# Reading side-chain replacements in a minibinder against a bacterial DUF5062 protein

The starting design is a 63-residue minibinder that lays helices 1 and 3 across a mostly helical surface of its target, a bacterial DUF5062 domain-containing protein. All structures and binding effects here are computed and would still need checking by experiment.

Target sequence: MKKHKNEAALLKLALEIGLGYSLKRGFAPLGDKVPEKEKVECVYRLLVQDKLIGPLPSDKEDGPNMKHRLVMWISGKLPKEHPLLQ

Starting design: QQQQQQESAADRRFRQFLRRFLKRVKSKKARARAKKLLGEDIDDEEEYLDKLIAILAEDIAQQ

Here is the predicted structure of the unmutated complex.
């Protein structure tokens, strides 16, 4: 199920969770002023490394596709009735 | 994780993340749950993820 109208909110949630996960794993923090694109790549690569998500094909490993993969990841973790999935 | 005497750089960074996390959580209930999570020693990173997701999901749903 795809909730495109809420994709930005889902991405924000995915990044907050993923960056916290990165710190729990012992990785160095990204600075507060790091662009969203860098945060997306960092979280994406960590989740792939830990096998929490599947990798994109190498020719599709770009910013938009990484964002979408993170959105799909977090969407699968939310309860089905969650407002962001409506 | 039994390195409580020695606050590593990783522990300090993790606490900073959680303080920022608490600033973003608006509901009192979600804040209390986040503080409880801080006090738990969860070794399983995926379990930690699931609990953190539940806290943020609940906070967003109450807005």
């Amino acid at each position: 199920m795809k909730k495109h109208k809420n994709e930005a909110a889902l991405l924000k949630l995915a990044l907050e969770i993923g960056l916290g996960y990165s710190l729990k794993r012992g990785f160095a923090p990204l600075g507060d002023k790091v662009p969203e694109k860098e945060k997306v790549e960092c979280v994406y690569r960590l989740l792939v490394q830990d096998k929490l998500i599947g990798p994109l094909p190498s020719d599709k490993e770009d910013g938009p596709n990484m964002k979408h993969r993170l959105v799909m990841w977090i969407s699968g973790k939310l309860p089905k009735e969650h407002p962001l999935l409506q | 994780q039994q390195q409580q005497q020695q606050e590593s750089a990783a522990d300090r960074r993790f606490r900073q993340f959680l303080r920022r996390f608490l600033k973003r959580v608006k509901s009192k209930k979600a804040r209390a749950r986040a503080k409880k999570l801080l006090g738990e020693d969860i070794d399983d990173e995926e379990e930690y993820l699931d609990k953190l997701i539940a806290i943020l999901a609940e906070d967003i749903a109450q807005q």

On helix 1, binder F14 and F17 cover target G20, L23 and K24, while binder R20 and R24 pair with target D32 and E16, respectively. Helix 3 runs a stripe of nonpolar side chains along target L13, I17, Y21, W73 and I74. Between these helices, the backbone of binder I42 hydrogen-bonds to target K24.

## 1. K51R

In the modelled complex, the K51R variant binds about as favorably as the starting design. Neither side chain keeps a steady contact with the target from this helix 3 position, so exchanging one positive charge for another probably changes little. The starting design remains the running best.

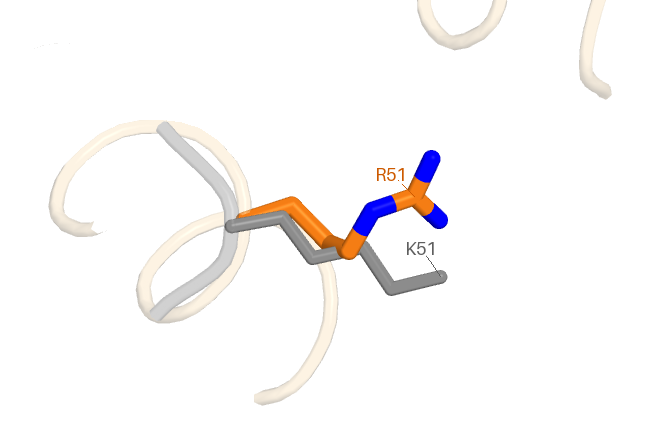
K51R, with the old side chain in gray and the new one in orange; target residues, blue in other close-ups, are too distant to be drawn. In every panel, a dashed line is a polar contact in that particular model; the text goes by what most predictions agree on, which may be fewer bonds.

## 2. L49F

With L49F applied, predicted binding is reduced. Binder L49, on helix 3, rests against target I17, Y21 and W73. Phenylalanine is also hydrophobic, but its rigid ring may fit this patch poorly. The design has no reliable pose in which to check that idea, and leucine stays.

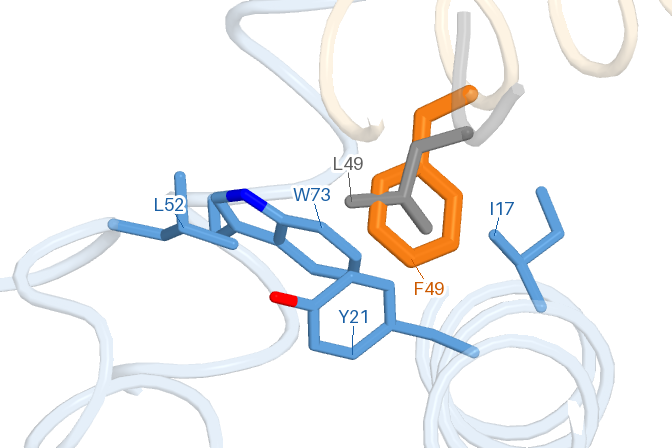
Binder L49F beside target I17, Y21, L52 and W73.

## 3. R24F

The computed result for R24F is weaker binding. Binder R24 forms a salt bridge with target E16, which an uncharged ring cannot supply. Losing that pair is a plausible cause, although the new design's placement is uncertain. The arginine is kept.

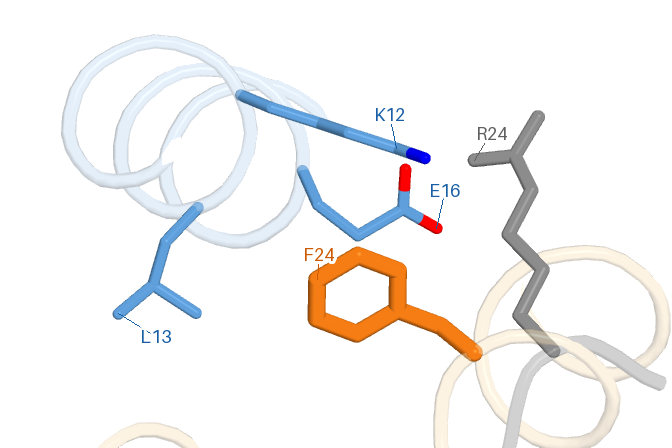
Binder R24F with target K12, L13 and E16.

## 4. I53W

According to the structural model, I53W greatly decreases binding. Binder I53 sits in the helix 3 stripe, touching target I17, I74 and K77. The variant cannot be placed confidently, but tryptophan is probably too bulky for a space that suits a compact aliphatic side chain. The replacement is dropped.

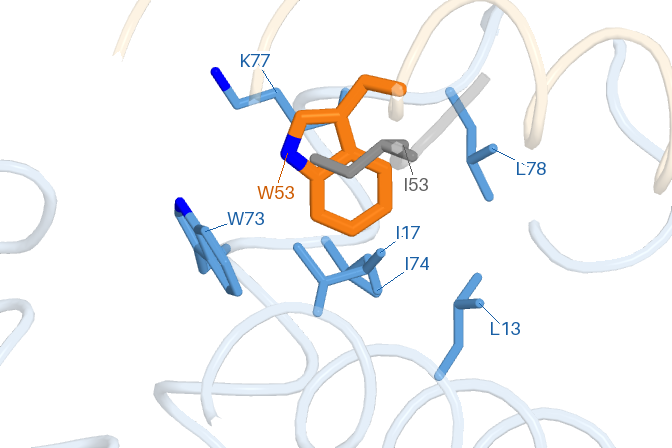
Binder I53W among target L13, I17, W73, I74, K77 and L78.

## 5. L49N

Modelled with the target, the L49N variant binds far less favorably than the running best. Asparagine offers a short polar amide where leucine meets target I17, Y21 and W73. No dependable pose emerges; the likely cost is lost hydrophobic packing, along with stripping water from the amide. Leucine is retained.

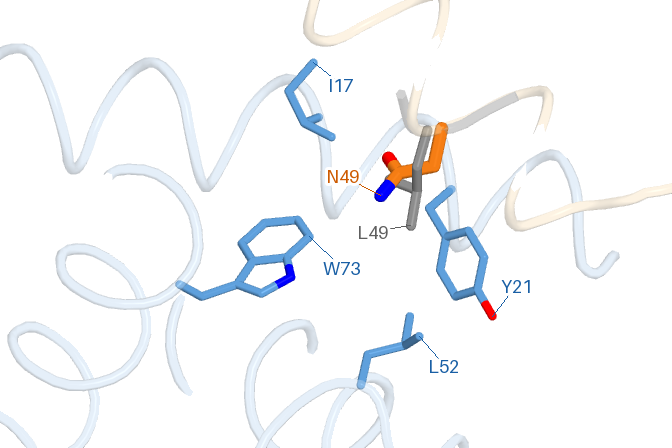
Binder L49N facing target I17, Y21, L52 and W73.

## 6. Y48S

With Y48S in place, binding is expected to be enhanced. Binder Y48, on helix 3, lies against target G20 and K24, and serine keeps only the K24 contact. The gains appear on helix 1: binder D11 forms a salt bridge with target K24, binder R13 reaches target L23, and binder F14 settles against target G20.

Glycine has no side chain, so a partner can come very close there, and removing the tyrosine ring may let helix 1 do so. This design becomes the running best.

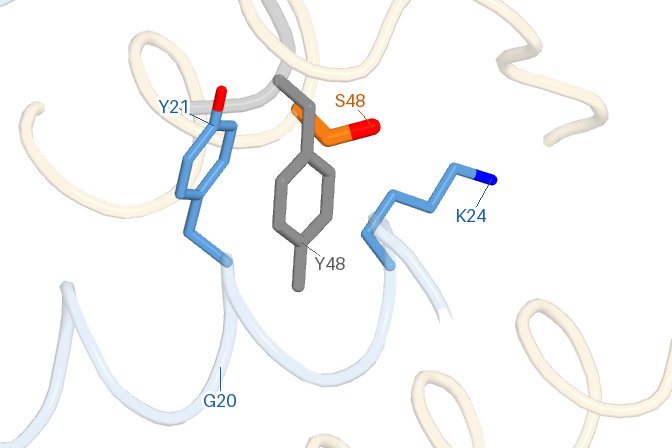
Binder Y48S near target G20, Y21 and K24.

## 7. L49K

For L49K, computed binding is much weaker. In the running best, binder L49 touches target Y21 and W73. Lysine's placement is unresolved, but burying its charged tip against these rings, without an acidic partner, would probably be costly. The replacement is not carried forward.

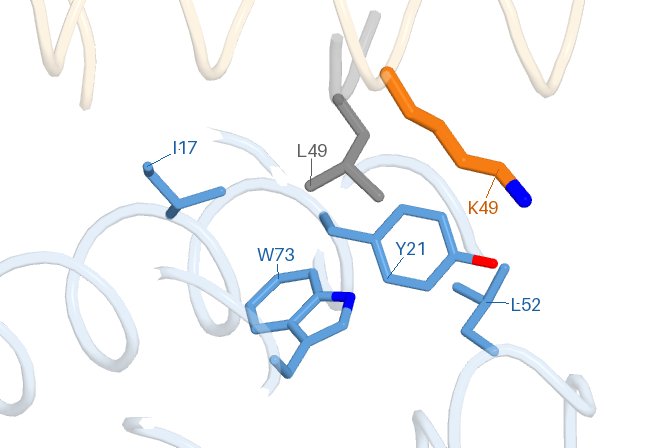
Binder L49K, laid onto the earlier design's pose, with target I17, Y21, L52 and W73.

## 8. L49M

The structural model indicates that L49M increases binding. Methionine keeps leucine's contacts with target Y21 and W73 and also reaches target I17, a contact leucine makes at the start but lacks after Y48S.

The inference is that this site favors a flexible nonpolar chain: methionine has reach without phenylalanine's rigid bulk, asparagine's polarity or lysine's charge. The running best now carries Y48S and L49M.

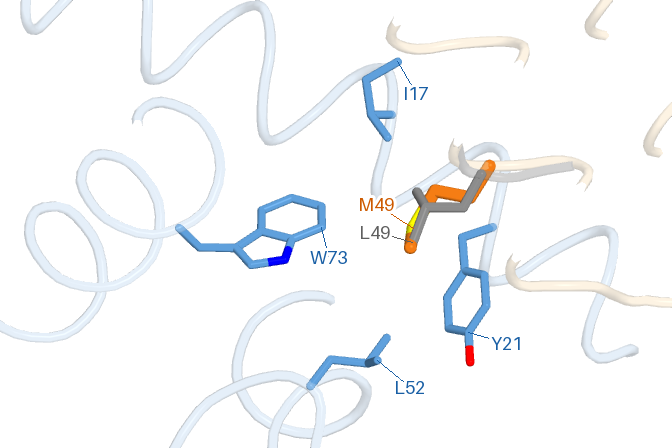
Binder L49M alongside target I17, Y21, L52 and W73.

## 9. F17H

In the predicted complex, the F17H variant binds much less favorably than the running best. Binder F17, on helix 1, covers target G20 and L23. Histidine keeps both contacts, adds target L19 and hydrogen-bonds to the backbone of target E16, while binder A10 gains contact with target K24.

These contacts do not explain the loss. Possibly the more polar ring pays more to shed its water than the hydrogen bond returns. Phenylalanine stays.

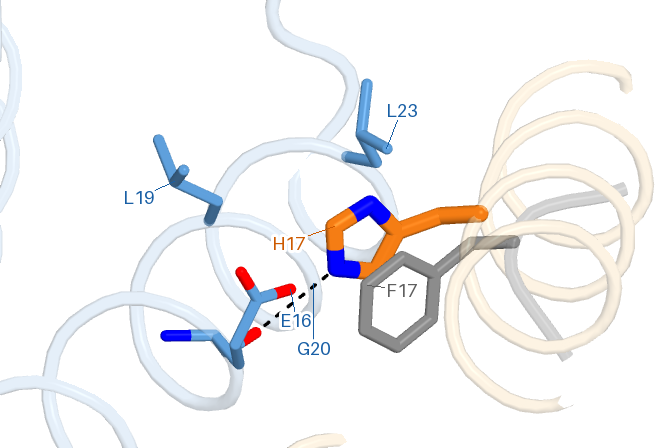
Binder F17H with target E16, L19, G20 and L23.

## 10. I53Y

With I53Y applied, predicted binding is sharply reduced. Isoleucine's packing against target I17, I74 and K77 gives way to an uncertain pose. As with tryptophan, a large aromatic side chain may keep helix 3 from seating. The running best is unchanged.

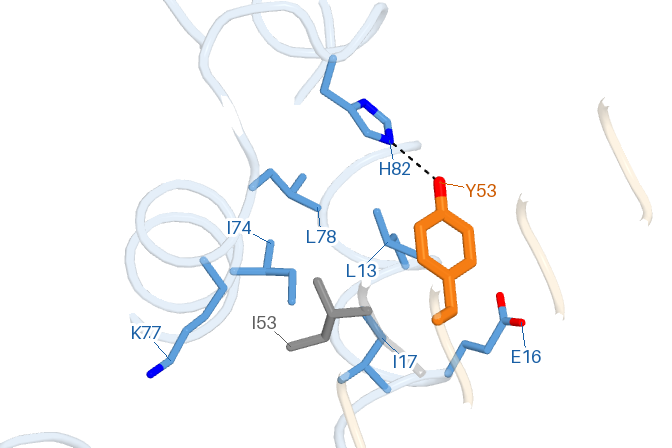
Binder I53Y amid target residues including I17, I74, K77 and L78.

## 11. F21I

The computed outcome for F21I is much tighter binding. Binder F21, on helix 1, only grazes target E16, whereas isoleucine packs against it. A smaller, branched side chain may fit better along the glutamate's nonpolar stem, though that local change hardly accounts for so large a gain. F21I joins Y48S and L49M in the running best.

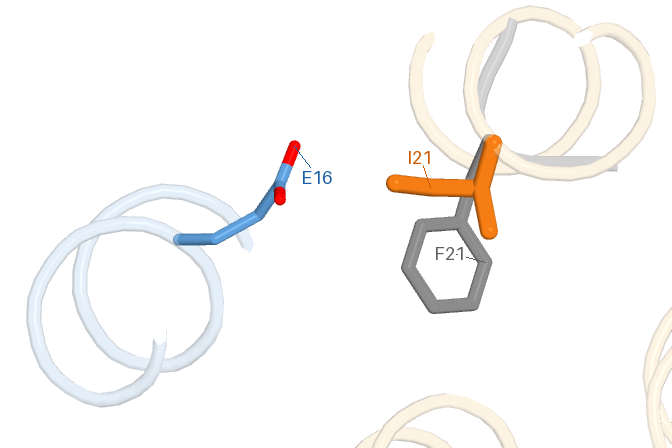
Binder F21I next to target E16.

## 12. D41Q

According to the model, D41Q leaves binding essentially unaffected. Binder position 41 lies in a loop, and neither aspartate nor glutamine engages the target consistently. Its negative charge seems to matter little to the interface, and the running best keeps D41.

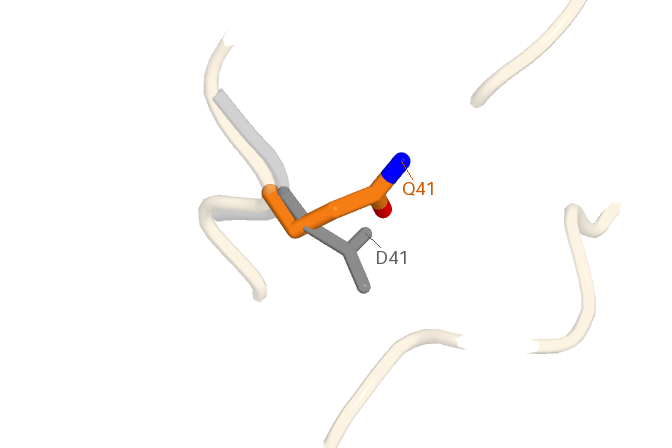
Binder D41Q, with no target residue near enough to be drawn.

## 13. R20N

Modelled in complex, the R20N variant binds about as favorably as the running best. Binder R20, on helix 1, forms a salt bridge with target loop residue D32, while asparagine makes no lasting contact. The bridge apparently contributes little, perhaps because water competes well for both charges. The replacement is not adopted.

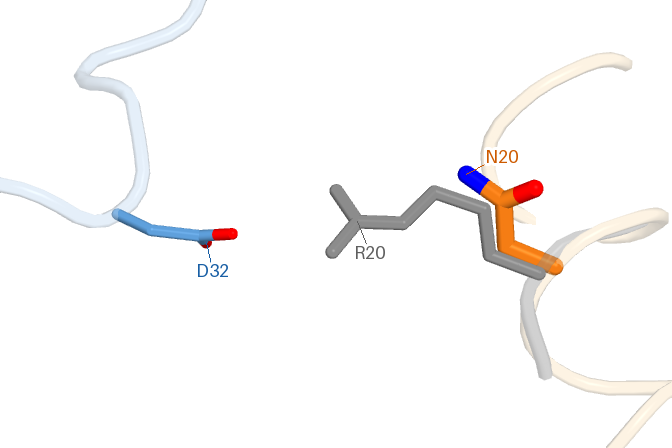
Binder R20N and target D32.

## 14. L56R

With L56R applied, binding is expected to be roughly maintained. Binder L56, on helix 3, touches target L13, E16 and I17. Arginine preserves those contacts and adds a salt bridge to target E16. Its hydrocarbon stem can stand in for leucine, while the bridge may only repay the cost of partly burying a charge. The running best keeps leucine.

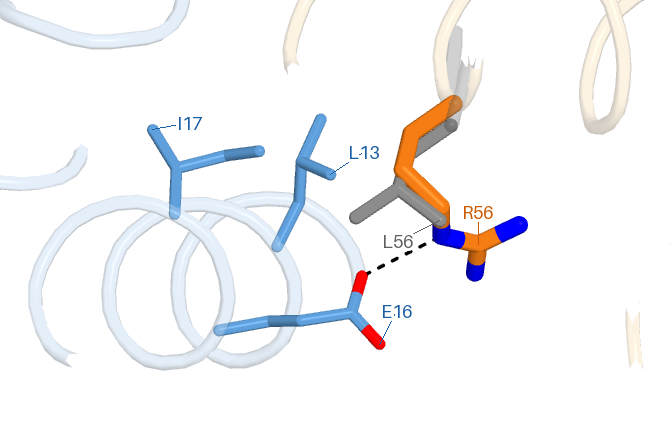
Binder L56R beside target L13, E16 and I17.

## 15. D11N

Computed binding for D11N is practically unaltered. On helix 1, the salt bridge from binder D11 to target K24 becomes a hydrogen bond to the same lysine. A neutral polar partner appears to serve about as well as a charged one here. Aspartate remains in the running best.

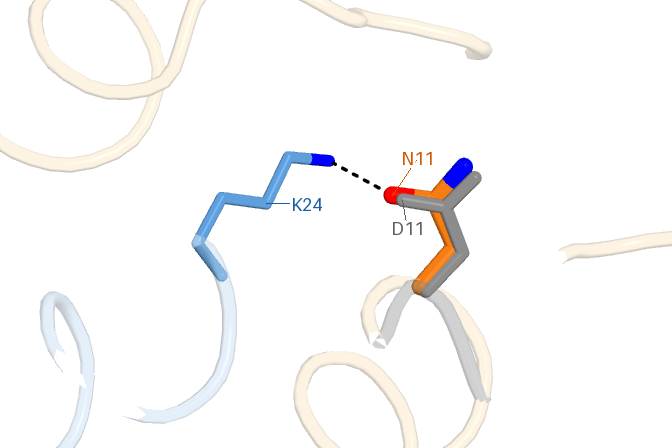
Binder D11N with target K24.

## 16. I53K

The model predicts that I53K strongly decreases binding. Where isoleucine nestles against target I17, I74 and K77, lysine merely brushes I17. The disturbance spreads along helix 3: binder E46 loses contact with target L52, and binder L56 with target I17. A positive charge probably suits neither this nonpolar patch nor the nearby target K77. The replacement is dropped.

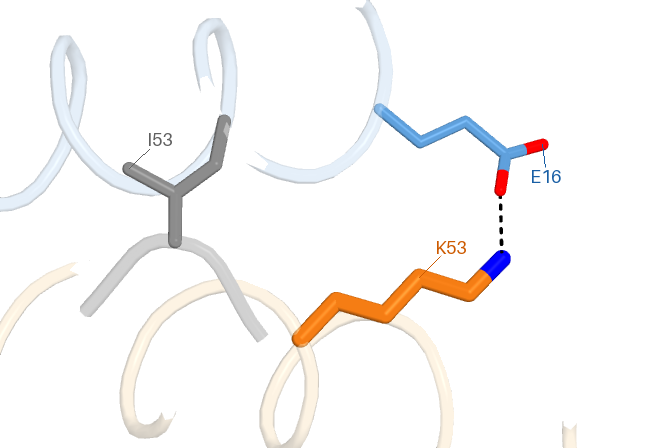
Binder I53K near target E16, with the old binder laid onto the new pose.

## The best design and what the target favors

The best design overall carries F21I, Y48S and L49M. It has a confidently modelled interface and is predicted to bind far better than the starting design.

Final design: QQQQQQESAADRRFRQFLRRILKRVKSKKARARAKKLLGEDIDDEEESMDKLIAILAEDIAQQ

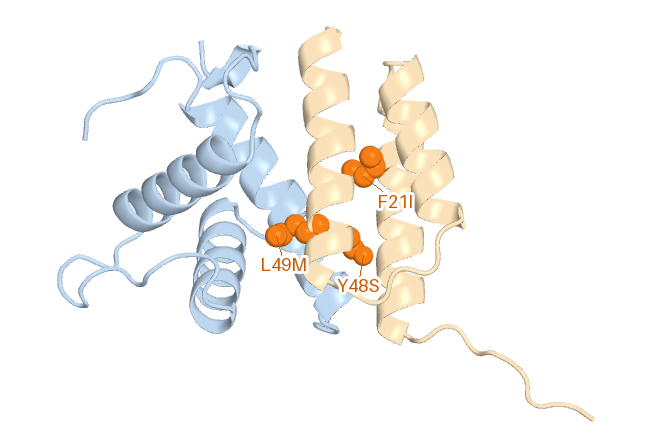
The final complex, with the target in pale blue, the binder in pale orange and side chains that differ from the start as orange spheres.

The predictions favor an interface built on well-fitted nonpolar side chains. On binder helix 3, that means flexible methionine at 49, against target I17, Y21 and W73, and compact isoleucine at 53, against target I17, I74 and K77. Serine is preferred to tyrosine at binder position 48, apparently because it leaves room for helix 1. On that helix, the favored choices are phenylalanine at 17, over target G20 and L23, with isoleucine at 21 and arginine at 24 both meeting target E16.

Salt bridges are not automatically a gain: removing one at binder position 20, softening one at 11 or adding one at 56 hardly moves predicted binding. Binder positions 41 and 51 also tolerate the replacements tried. What the predictions advise against is an aromatic ring or lysine at binder 49 or 53, asparagine at 49, histidine at 17, and trading the arginine at 24 for phenylalanine.